Minibinder design against an Activator of Hsp90 ATPase homologue 1/2-like C-terminal domain-containing protein from Micrococcaceae

The target is an Activator of Hsp90 ATPase homologue 1/2-like C-terminal domain-containing protein, from Micrococcaceae.

Target sequence: MEMQTLVIDREFAASREALWEAFTQPARLAGWYGPAGWSVVPGSVEIDLRVGGRQRLEMHSPEHPGQTVPVDAVFSVVRAPEALVNHDGPHDMTLGLIIELSLELAEAPGGARLTLNQGPLPSEVVPSARAAWESALGKLERLLAAG

Starting binder, a minibinder of 87 residues: MDLVEELLEIIEDFDENPESWSKEDKYDFIEWLGKNEDELVEKIKGLSKEKRDEFLKIFREFLDKHPKKLGLLFWEMVHFEDEIEEN

The two are predicted to dock like this:
């Protein structure tokens, strides 16, 4: 199985600080996180925002009633408002992988630039993971525009 | 064998005995699904709405039983489901 790291670069018409809060404040994260058709279970987000702290949440979908899918990761870098890294796994949902999610936020003309890295992932999963993140980041963009 | 029939047989095999599937088996299925995704989506979208809805019902029921045992395959299959539902 060939492994890859997903990379997304995206600009937002919002400050680094607004993006940082969207990724780190439970109430904000709950408003946009998850692929199309999936949303955060109300009240499920727990964030202990420090190195060694955990990010926990559950997602649900009306197309899959009665099921929730957990996210449970540990932060390894917390450098507000510019860098956030967590690691998910190893566990059953990652098929035994330790998957790193790395976010870098930089100032850019008109707002901020997000660079997102996620991996290692099986090469065949990368296109679907990209689609999921682009969908979620679209929700984030709309949420930031509204407020 | 038709690819859609093959997919349904793989699902049935897993559903009957999920504990017999190794991590390697699940990675192999991820690879198979990725390689055949475009043809599968095209074939399933070419079905009548009734037949496509029947397929999706079977597919969703399967996903609802086994999310943790599926792992990354779960999210790959959710993505596949979304591709079928796109206009």
């Amino acid at each position: 199985m060939e492994m890859q790291t997903l990379v997304i670069d995206r600009e937002f018409a919002a400050s680094r600080e607004a993006l940082w809060e969207a990724f780190t404040q439970p109430a904000r994260l709950a408003g946009w996180y998850g692929p199309a058709g999936w949303s955060v279970v109300p009240g499920s987000v727990e964030i202990d925002l420090r190195v060694g702290g955990r990010q926990r949440l559950e997602m649900h979908s009306p197309e899959h009633p009665g099921q929730t899918v957990p996210v449970d990761a540990v932060f390894s870098v917390v450098r507000a408002p510019e860098a956030l890294v967590n690691h998910d796994g190893p566990h059953d949902m990652t098929l035994g992988l330790i998957i790193e999610l790395s976010l870098e936020l930089a100032e850019a003309p008109g707002g901020a630039r997000l660079t997102l890295n996620q991996g290692p992932l099986p090469s065949e999963v990368v296109p679907s993971a990209r689609a999921a993140w682009e969908s979620a980041l679209g929700k984030l963009e709309r949420l930031l525009a509204a407020g | 064998m038709d690819l859609v029939e093959e997919l349904l047989e793989i699902i049935e095999d897993f559903d009957e005995n999920p504990e017999s599937w190794s991590k390697e088996d699940k990675y192999d299925f991820i690879e198979w699904l990725g390689k055949n995704e475009d043809e599968l989506v095209e074939k399933i979208k070419g079905l009548s709405k009734e037949k496509r809805d029947e397929f999706l019902k079977i597919f969703r029921e399967f996903l609802d039983k086994h999310p943790k045992k599926l792992g990354l395959l779960f999210w790959e299959m959710v993505h596949f489901e979304d591709e079928i539902e796109e206009n």

Every structure and every effect on binding described here is computed by a structural model; these are likely outcomes, but nobody has verified them by measurement.

1. Round 1 takes the starting design as the parent and makes one substitution, P67->G. If the binder is given P67->G, it will likely bind the target far worse. Position 67 is in the binder's helix 3, where the proline packs against the target's Q67. The glycine hardly reaches Q67 or M93, and the modelled pose shifts: binder residues K23 and K26 lose their packing on the target's L95, and Y27 loses P122. Glycine has no side chain to pack with, which may be part of the cost. The parent stays as it is.

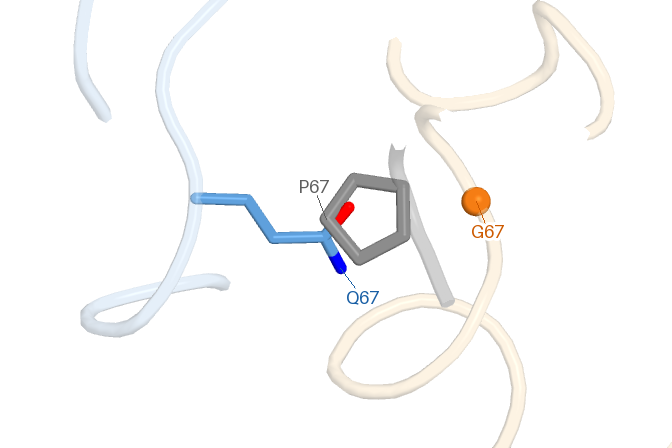
Close-up of P67->G beside the target's Q67 (blue), with the old proline in gray and the new glycine in orange. Throughout, dashed lines are the polar contacts of just the one model drawn; some don't hold up in repeat predictions, and the text doesn't count them.

2. Round 2 moves along helix 3 to R60->P. In R60->P vs. the parent, predicted binding gives a large advantage to the parent. The arginine forms a salt bridge with the target's E63 and packs on H64. With proline the model finds no placement it can trust, so there are no new contacts to read. What we can say is that proline is uncharged and cannot replace the salt bridge, a likely contributor to the loss. R60 stays.

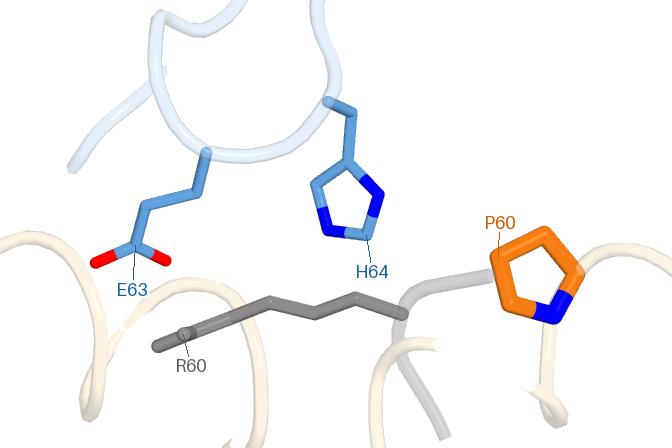
Close-up of R60->P laid onto the parent's pose, with the target's E63 and H64.

3. Round 3 goes to helix 4 with E76->M. Scoring E76->M suggests much poorer binding to the target. In the parent, E76 hydrogen-bonds to the target's S128. Methionine's side chain is nonpolar and can't make that bond, which plausibly hurts. The model again gives no dependable pose, so whether methionine finds other partners is unknown. E76 stays.

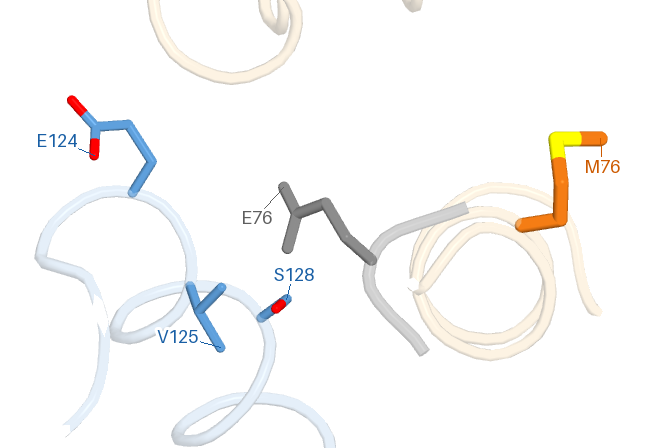
Close-up of E76->M laid onto the parent's pose, with the target's E124, V125 and S128.

4. Round 4 tries G71->Y, in the loop between helices 3 and 4. The G71->Y variant, modelled in complex with the target, is seemingly a weaker binder. The glycine only grazes D92, M93 and L95 of the target. Tyrosine does gain packing, on V69 and M93, but the neighbors pay: the binder's D64 loses its backbone hydrogen bond to the target's Q67, and V78 loses its packing on W38. A bulky ring probably crowds this spot. The glycine is kept.

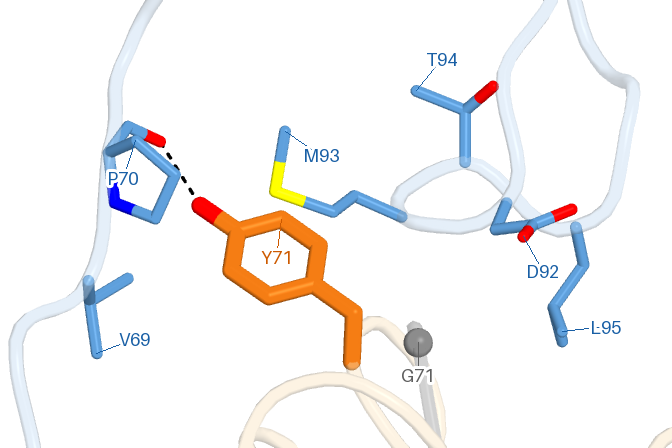
Close-up of G71->Y, with the target's V69, P70, D92, M93, T94 and L95.

5. Round 5 makes four substitutions together: G34->N in helix 2, D64->S and L70->F in helix 3, and F74->V in helix 4. Benchmarked against the parent, the quadruple variant ranks far lower for predicted binding. In the parent, D64 hydrogen-bonds to the target's H64 and its backbone bonds to Q67, while F74 packs on W38 and V69. G34 and L70 make only slight contact, with E124 and L95 respectively. Swapping F74 for the smaller valine may give up aromatic packing, but with no reliable pose and four changes at once, the blame can't be assigned. None is carried forward.

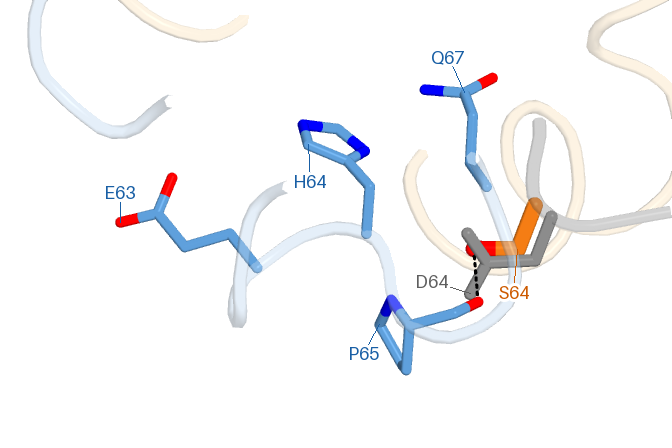
Close-up of D64->S from the quadruple variant, with the target's E63, H64, P65 and Q67.

6. Round 6 returns to the loop with G71->L. If the binder is given G71->L, it will likely bind the target much worse. The starting point is the same: a glycine lightly touching the target's D92, M93 and L95. Leucine is smaller than tyrosine but still far bulkier than glycine, so crowding is again a reasonable guess. It remains a guess, because the model offers no trustworthy pose. G71 stays.

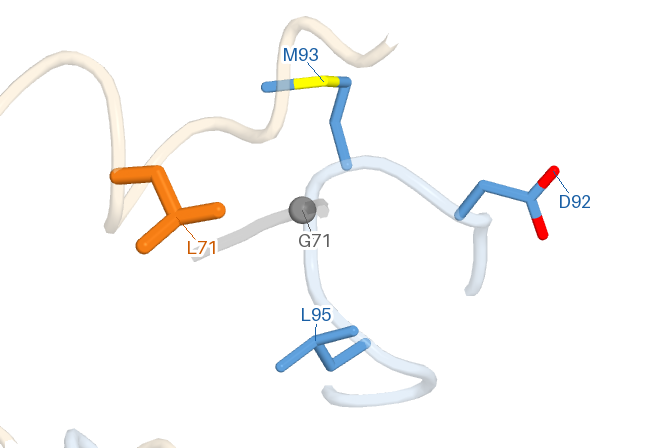
Close-up of G71->L laid onto the parent's pose, with the target's D92, M93 and L95.

7. Round 7 is H79->R in helix 4. In H79->R vs. the parent, predicted binding shows a large advantage to the parent. Here's the puzzle: histidine packs on the target's S128, and so does arginine. The modelled losses are elsewhere, where K23 lets go of L95, R60 of H64, and D64 of its packing on Q67. The local contacts don't explain why a longer, charged side chain should cost so much. H79 stays.

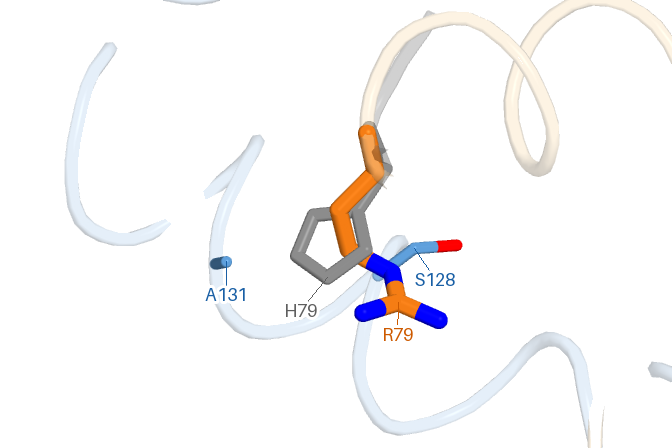
Close-up of H79->R, with the target's S128 and A131.

8. Round 8 makes a small change in helix 2, Y27->F. Scoring Y27->F suggests better binding to the target. Tyrosine packs on the target's M1, L95 and P122, and its side chain hydrogen-bonds to the backbone of L95. Phenylalanine gives up that bond, keeps all three packing partners and adds L97. The surroundings are largely nonpolar, so a ring without a hydroxyl may simply suit them better. Y27->F is carried forward, and the parent now has F27.

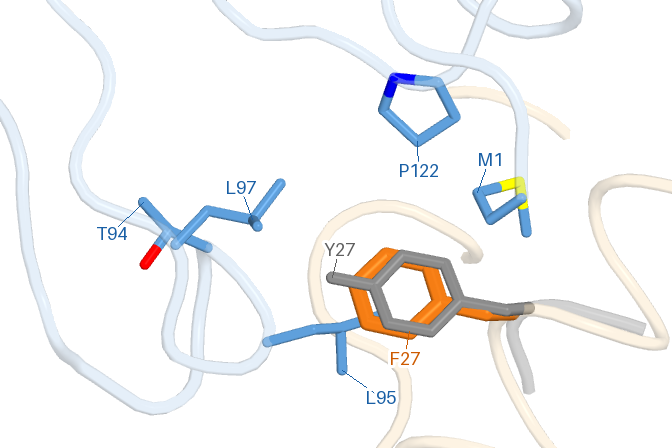
Close-up of Y27->F, with the target's M1, T94, L95, L97 and P122.

9. Round 9 puts P67->G into this new parent. The P67->G variant, modelled in complex with the target, is seemingly a far weaker binder. The proline still packs on the target's Q67 before the change, and glycine again has no side chain to offer in its place. This time the model settles on no reliable pose, so the contacts can't take us further. P67 stays, F27 stays.

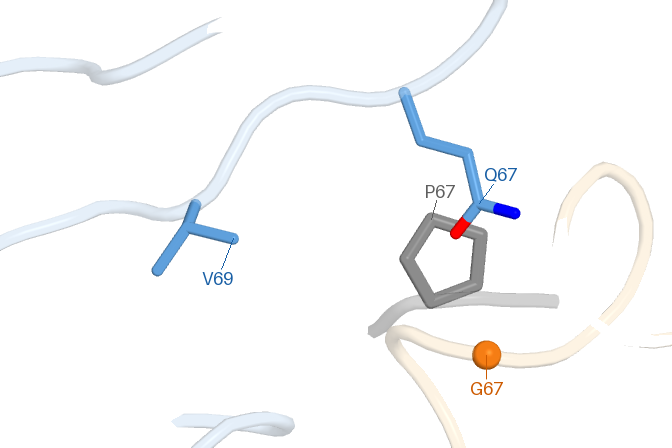
Close-up of P67->G in the F27 parent, with the target's Q67 and V69.

10. Round 10 combines four substitutions: F27->R and E31->S in helix 2, K65->R in helix 3, and E81->F in helix 4. Benchmarked against the parent, this variant ranks far lower for predicted binding. R27 regains a side-chain hydrogen bond to the backbone of the target's L95, but loses packing on L97 and P122. S31 hydrogen-bonds to E124, where E31 had been a like charge. R65 still only brushes Q67. F81 has no steady contact, whereas E81 hydrogen-bonds to H64. The lost nonpolar packing and the lost H64 bond are both plausible costs, but the four can't be separated. None is kept.

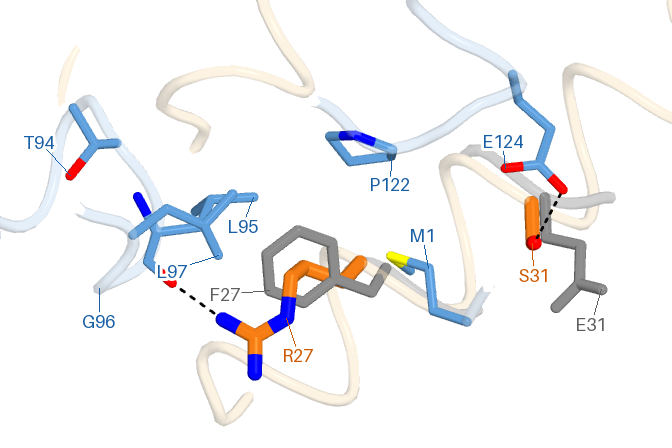
Close-up of F27->R and E31->S, with the target's M1, T94, L95, G96, L97, P122 and E124.

11. Round 11 revisits helix 3 with R60->S. If the binder is given R60->S, it will likely bind the target far worse. In the current parent, R60 only lightly touches the target's E63 and H64. Serine is short and uncharged, so it gives up arginine's positive charge near E63, which may matter. Without a dependable pose for the variant, that is as far as the reasoning goes. R60 stays.

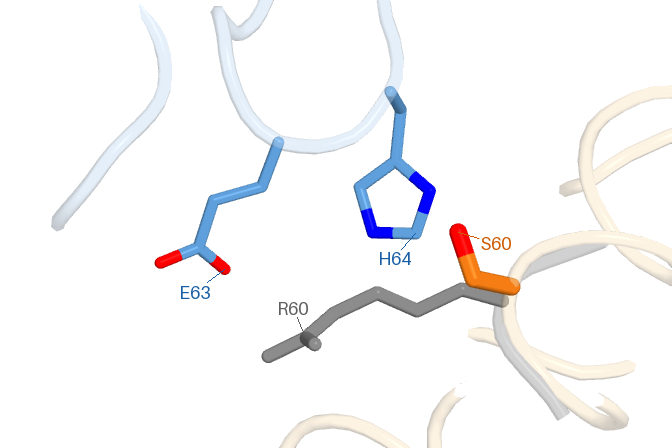
Close-up of R60->S laid onto the parent's pose, with the target's E63 and H64.

12. Round 12 trades one positive charge for another, K68->R, also in helix 3. In K68->R vs. the parent, predicted binding is about a tie. The lysine packs on the target's P70. Arginine keeps that and adds a salt bridge with E58, plus hydrogen bonds to both the side chain and the backbone of T68. On paper that's a richer set of contacts, yet no gain is predicted, and the contacts don't tell us why. The lysine is retained.

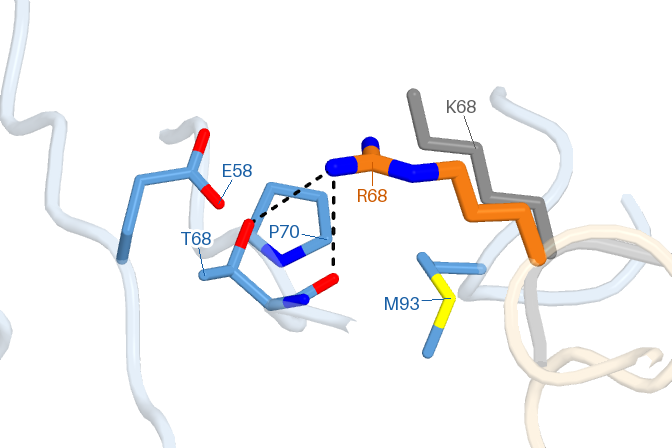
Close-up of K68->R, with the target's E58, T68, P70 and M93.

13. Round 13 is once more in the loop, with G71->I. Scoring G71->I suggests much poorer binding to the target. Isoleucine packs on the target's M93, where glycine had only a light touch. But the next residue, L72, loses its backbone-to-backbone hydrogen bond with M93, even as it gains packing on I99. The likely reading is that side-chain bulk here disturbs the neighboring backbone. G71 stays.

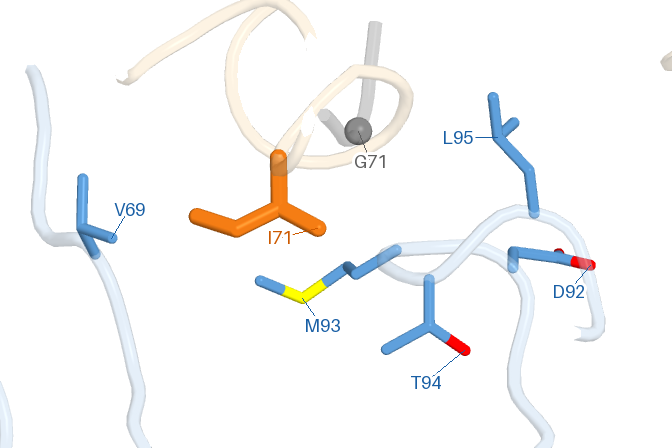
Close-up of G71->I, with the target's V69, D92, M93, T94 and L95.

14. Round 14 is E76->I in helix 4. The E76->I variant, modelled in complex with the target, is seemingly a far weaker binder. E76 packs on the target's V125 and hydrogen-bonds to S128. Isoleucine keeps the V125 packing but cannot make the S128 bond, and that loss probably counts. Nearby, W75 picks up packing on M93, which evidently doesn't compensate in the prediction. E76 stays.

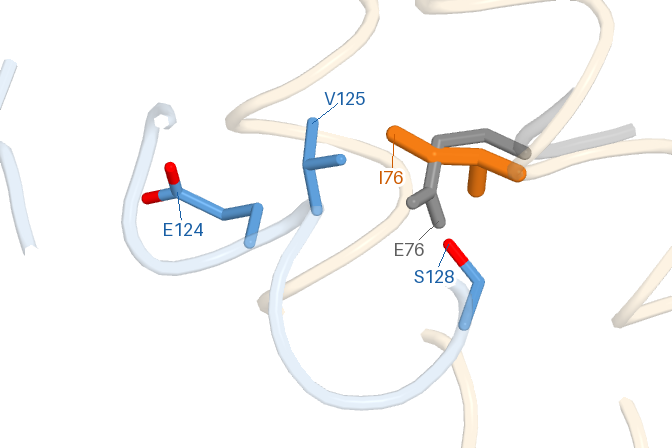
Close-up of E76->I, with the target's E124, V125 and S128.

15. Round 15 makes four substitutions at once: P67->G in helix 3, and W75->I, E76->V and V78->F in helix 4. Benchmarked against the parent, the variant ranks higher for predicted binding. W75 had packed on the target's P35, W38, M59 and V69; I75 barely meets S128. V76 keeps V125 but drops the S128 hydrogen bond. F78 holds W38 and adds H64. G67 only grazes Q67, while the backbone of K68 now hydrogen-bonds to Q67. The larger aromatic at 78 may help offset the missing tryptophan, though no single change can claim the credit. All four are carried forward.

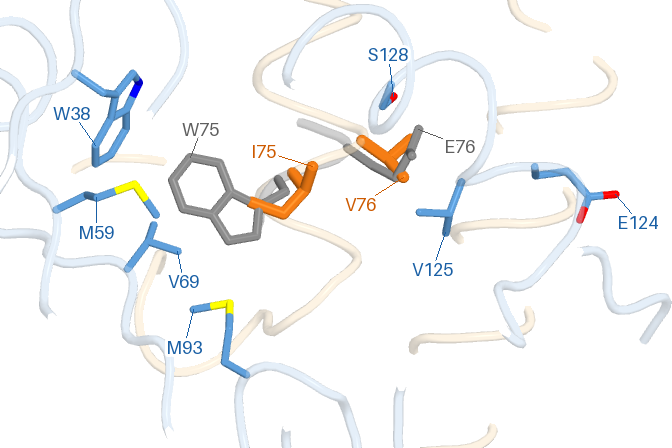
Close-up of W75->I and E76->V from the quadruple variant, with the target's W38, M59, V69, M93, E124, V125 and S128.

16. Round 16 tests E37->F, in helix 2. If the binder is given E37->F, it will likely bind the target better. The glutamate has no steady contact with the target, and the phenylalanine only skims S128. Around it, L72 gains packing on I99 and P122, and the backbone of G67 hydrogen-bonds to the target's Q67, while F74 loses H64. So little direct contact doesn't really explain the gain; the shifts elsewhere may contribute. E37->F joins the parent.

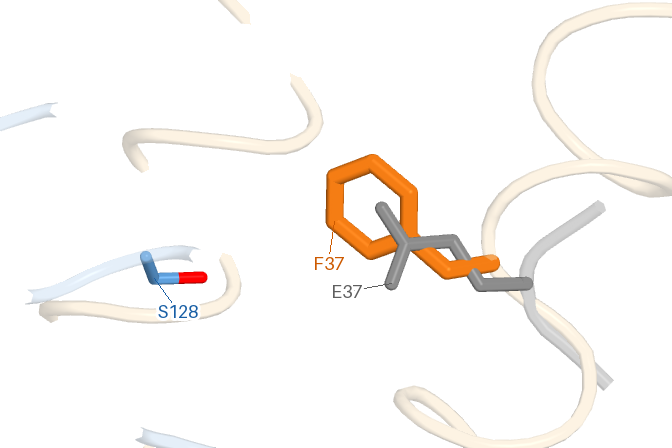
Close-up of E37->F, with the target's S128.

17. Round 17 takes L70->F, in helix 3, on its own. In L70->F vs. the parent, predicted binding gives the advantage to the parent. Both side chains barely touch the target's L95, so direct contact says little. Elsewhere, I30 loses E124, and the backbone hydrogen bond to Q67 passes from G67 to L63. The larger ring may fit less well here, but that is only an inference. L70 stays.

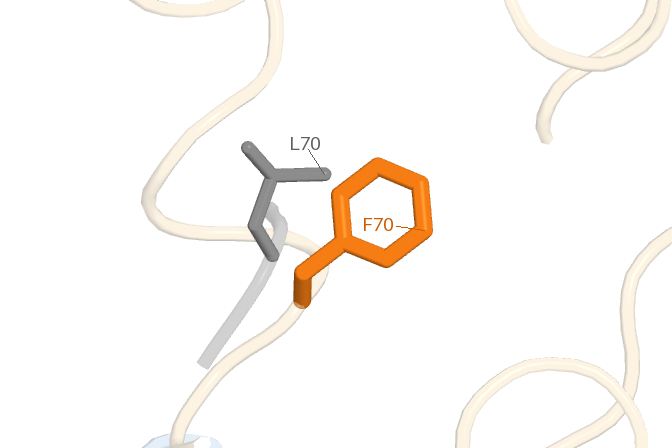
Close-up of L70->F, with no target residue close enough to be drawn.

18. Round 18 is L63->M, in helix 3. Scoring L63->M suggests roughly unchanged binding to the target. Leucine packs on the target's H64, and so does methionine. R60 and D64 gain packing on H64, while G67 loses its backbone bond to Q67 and K68 its packing there. Swapping one nonpolar side chain for another of similar size plausibly changes little. L63 is kept.

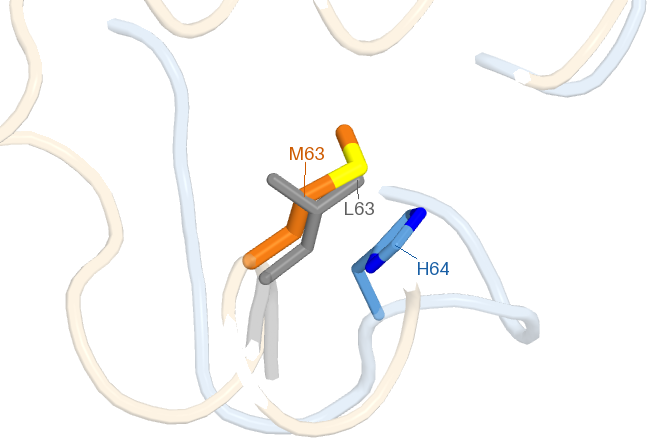
Close-up of L63->M, with the target's H64.

The best design is therefore the parent from round 16, carrying Y27->F, P67->G, W75->I, E76->V, V78->F and E37->F. It is predicted to bind far better than the starting binder.

Final binder: MDLVEELLEIIEDFDENPESWSKEDKFDFIEWLGKNFDELVEKIKGLSKEKRDEFLKIFREFLDKHGKKLGLLFIVMFHFEDEIEEN

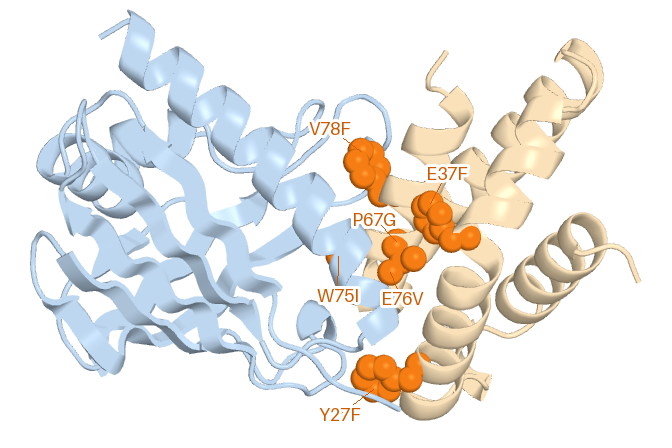
The whole final complex, with the target in pale blue, the binder in pale orange, and the side chains that differ from the start as orange spheres.

So what does this target seem to want? The predictions favor a nonpolar aromatic at binder position 27, set against the target's M1, L95, L97 and P122. Phenylalanine beats tyrosine there, and arginine appears only in a group that fares far worse. L72 adds nonpolar packing on T94, L95, I99 and P122, and F74 and F78 both meet W38. F78 arrived in a successful group, so its own share is unknown.

Around the target's H64 and Q67, the modelled interface uses L63, D64 and E81, with backbone hydrogen bonds from D64, G67 and K68. Methionine does about as well as leucine at 63, and arginine about as well as lysine at 68. At 60, keep arginine: proline and serine both look far worse.

Keep position 71 as glycine, since tyrosine, leucine and isoleucine all lose. Keep histidine at 79 over arginine, and leucine at 70 over phenylalanine. Phenylalanine at 37 is favored, though its contacts don't show why.

Finally, context matters. Glycine at 67 fails twice alone, and methionine and isoleucine fail at 76, yet G67 and V76 sit in the best design alongside I75 and F78. Treat those four as a set, because nothing here shows which of them is needed.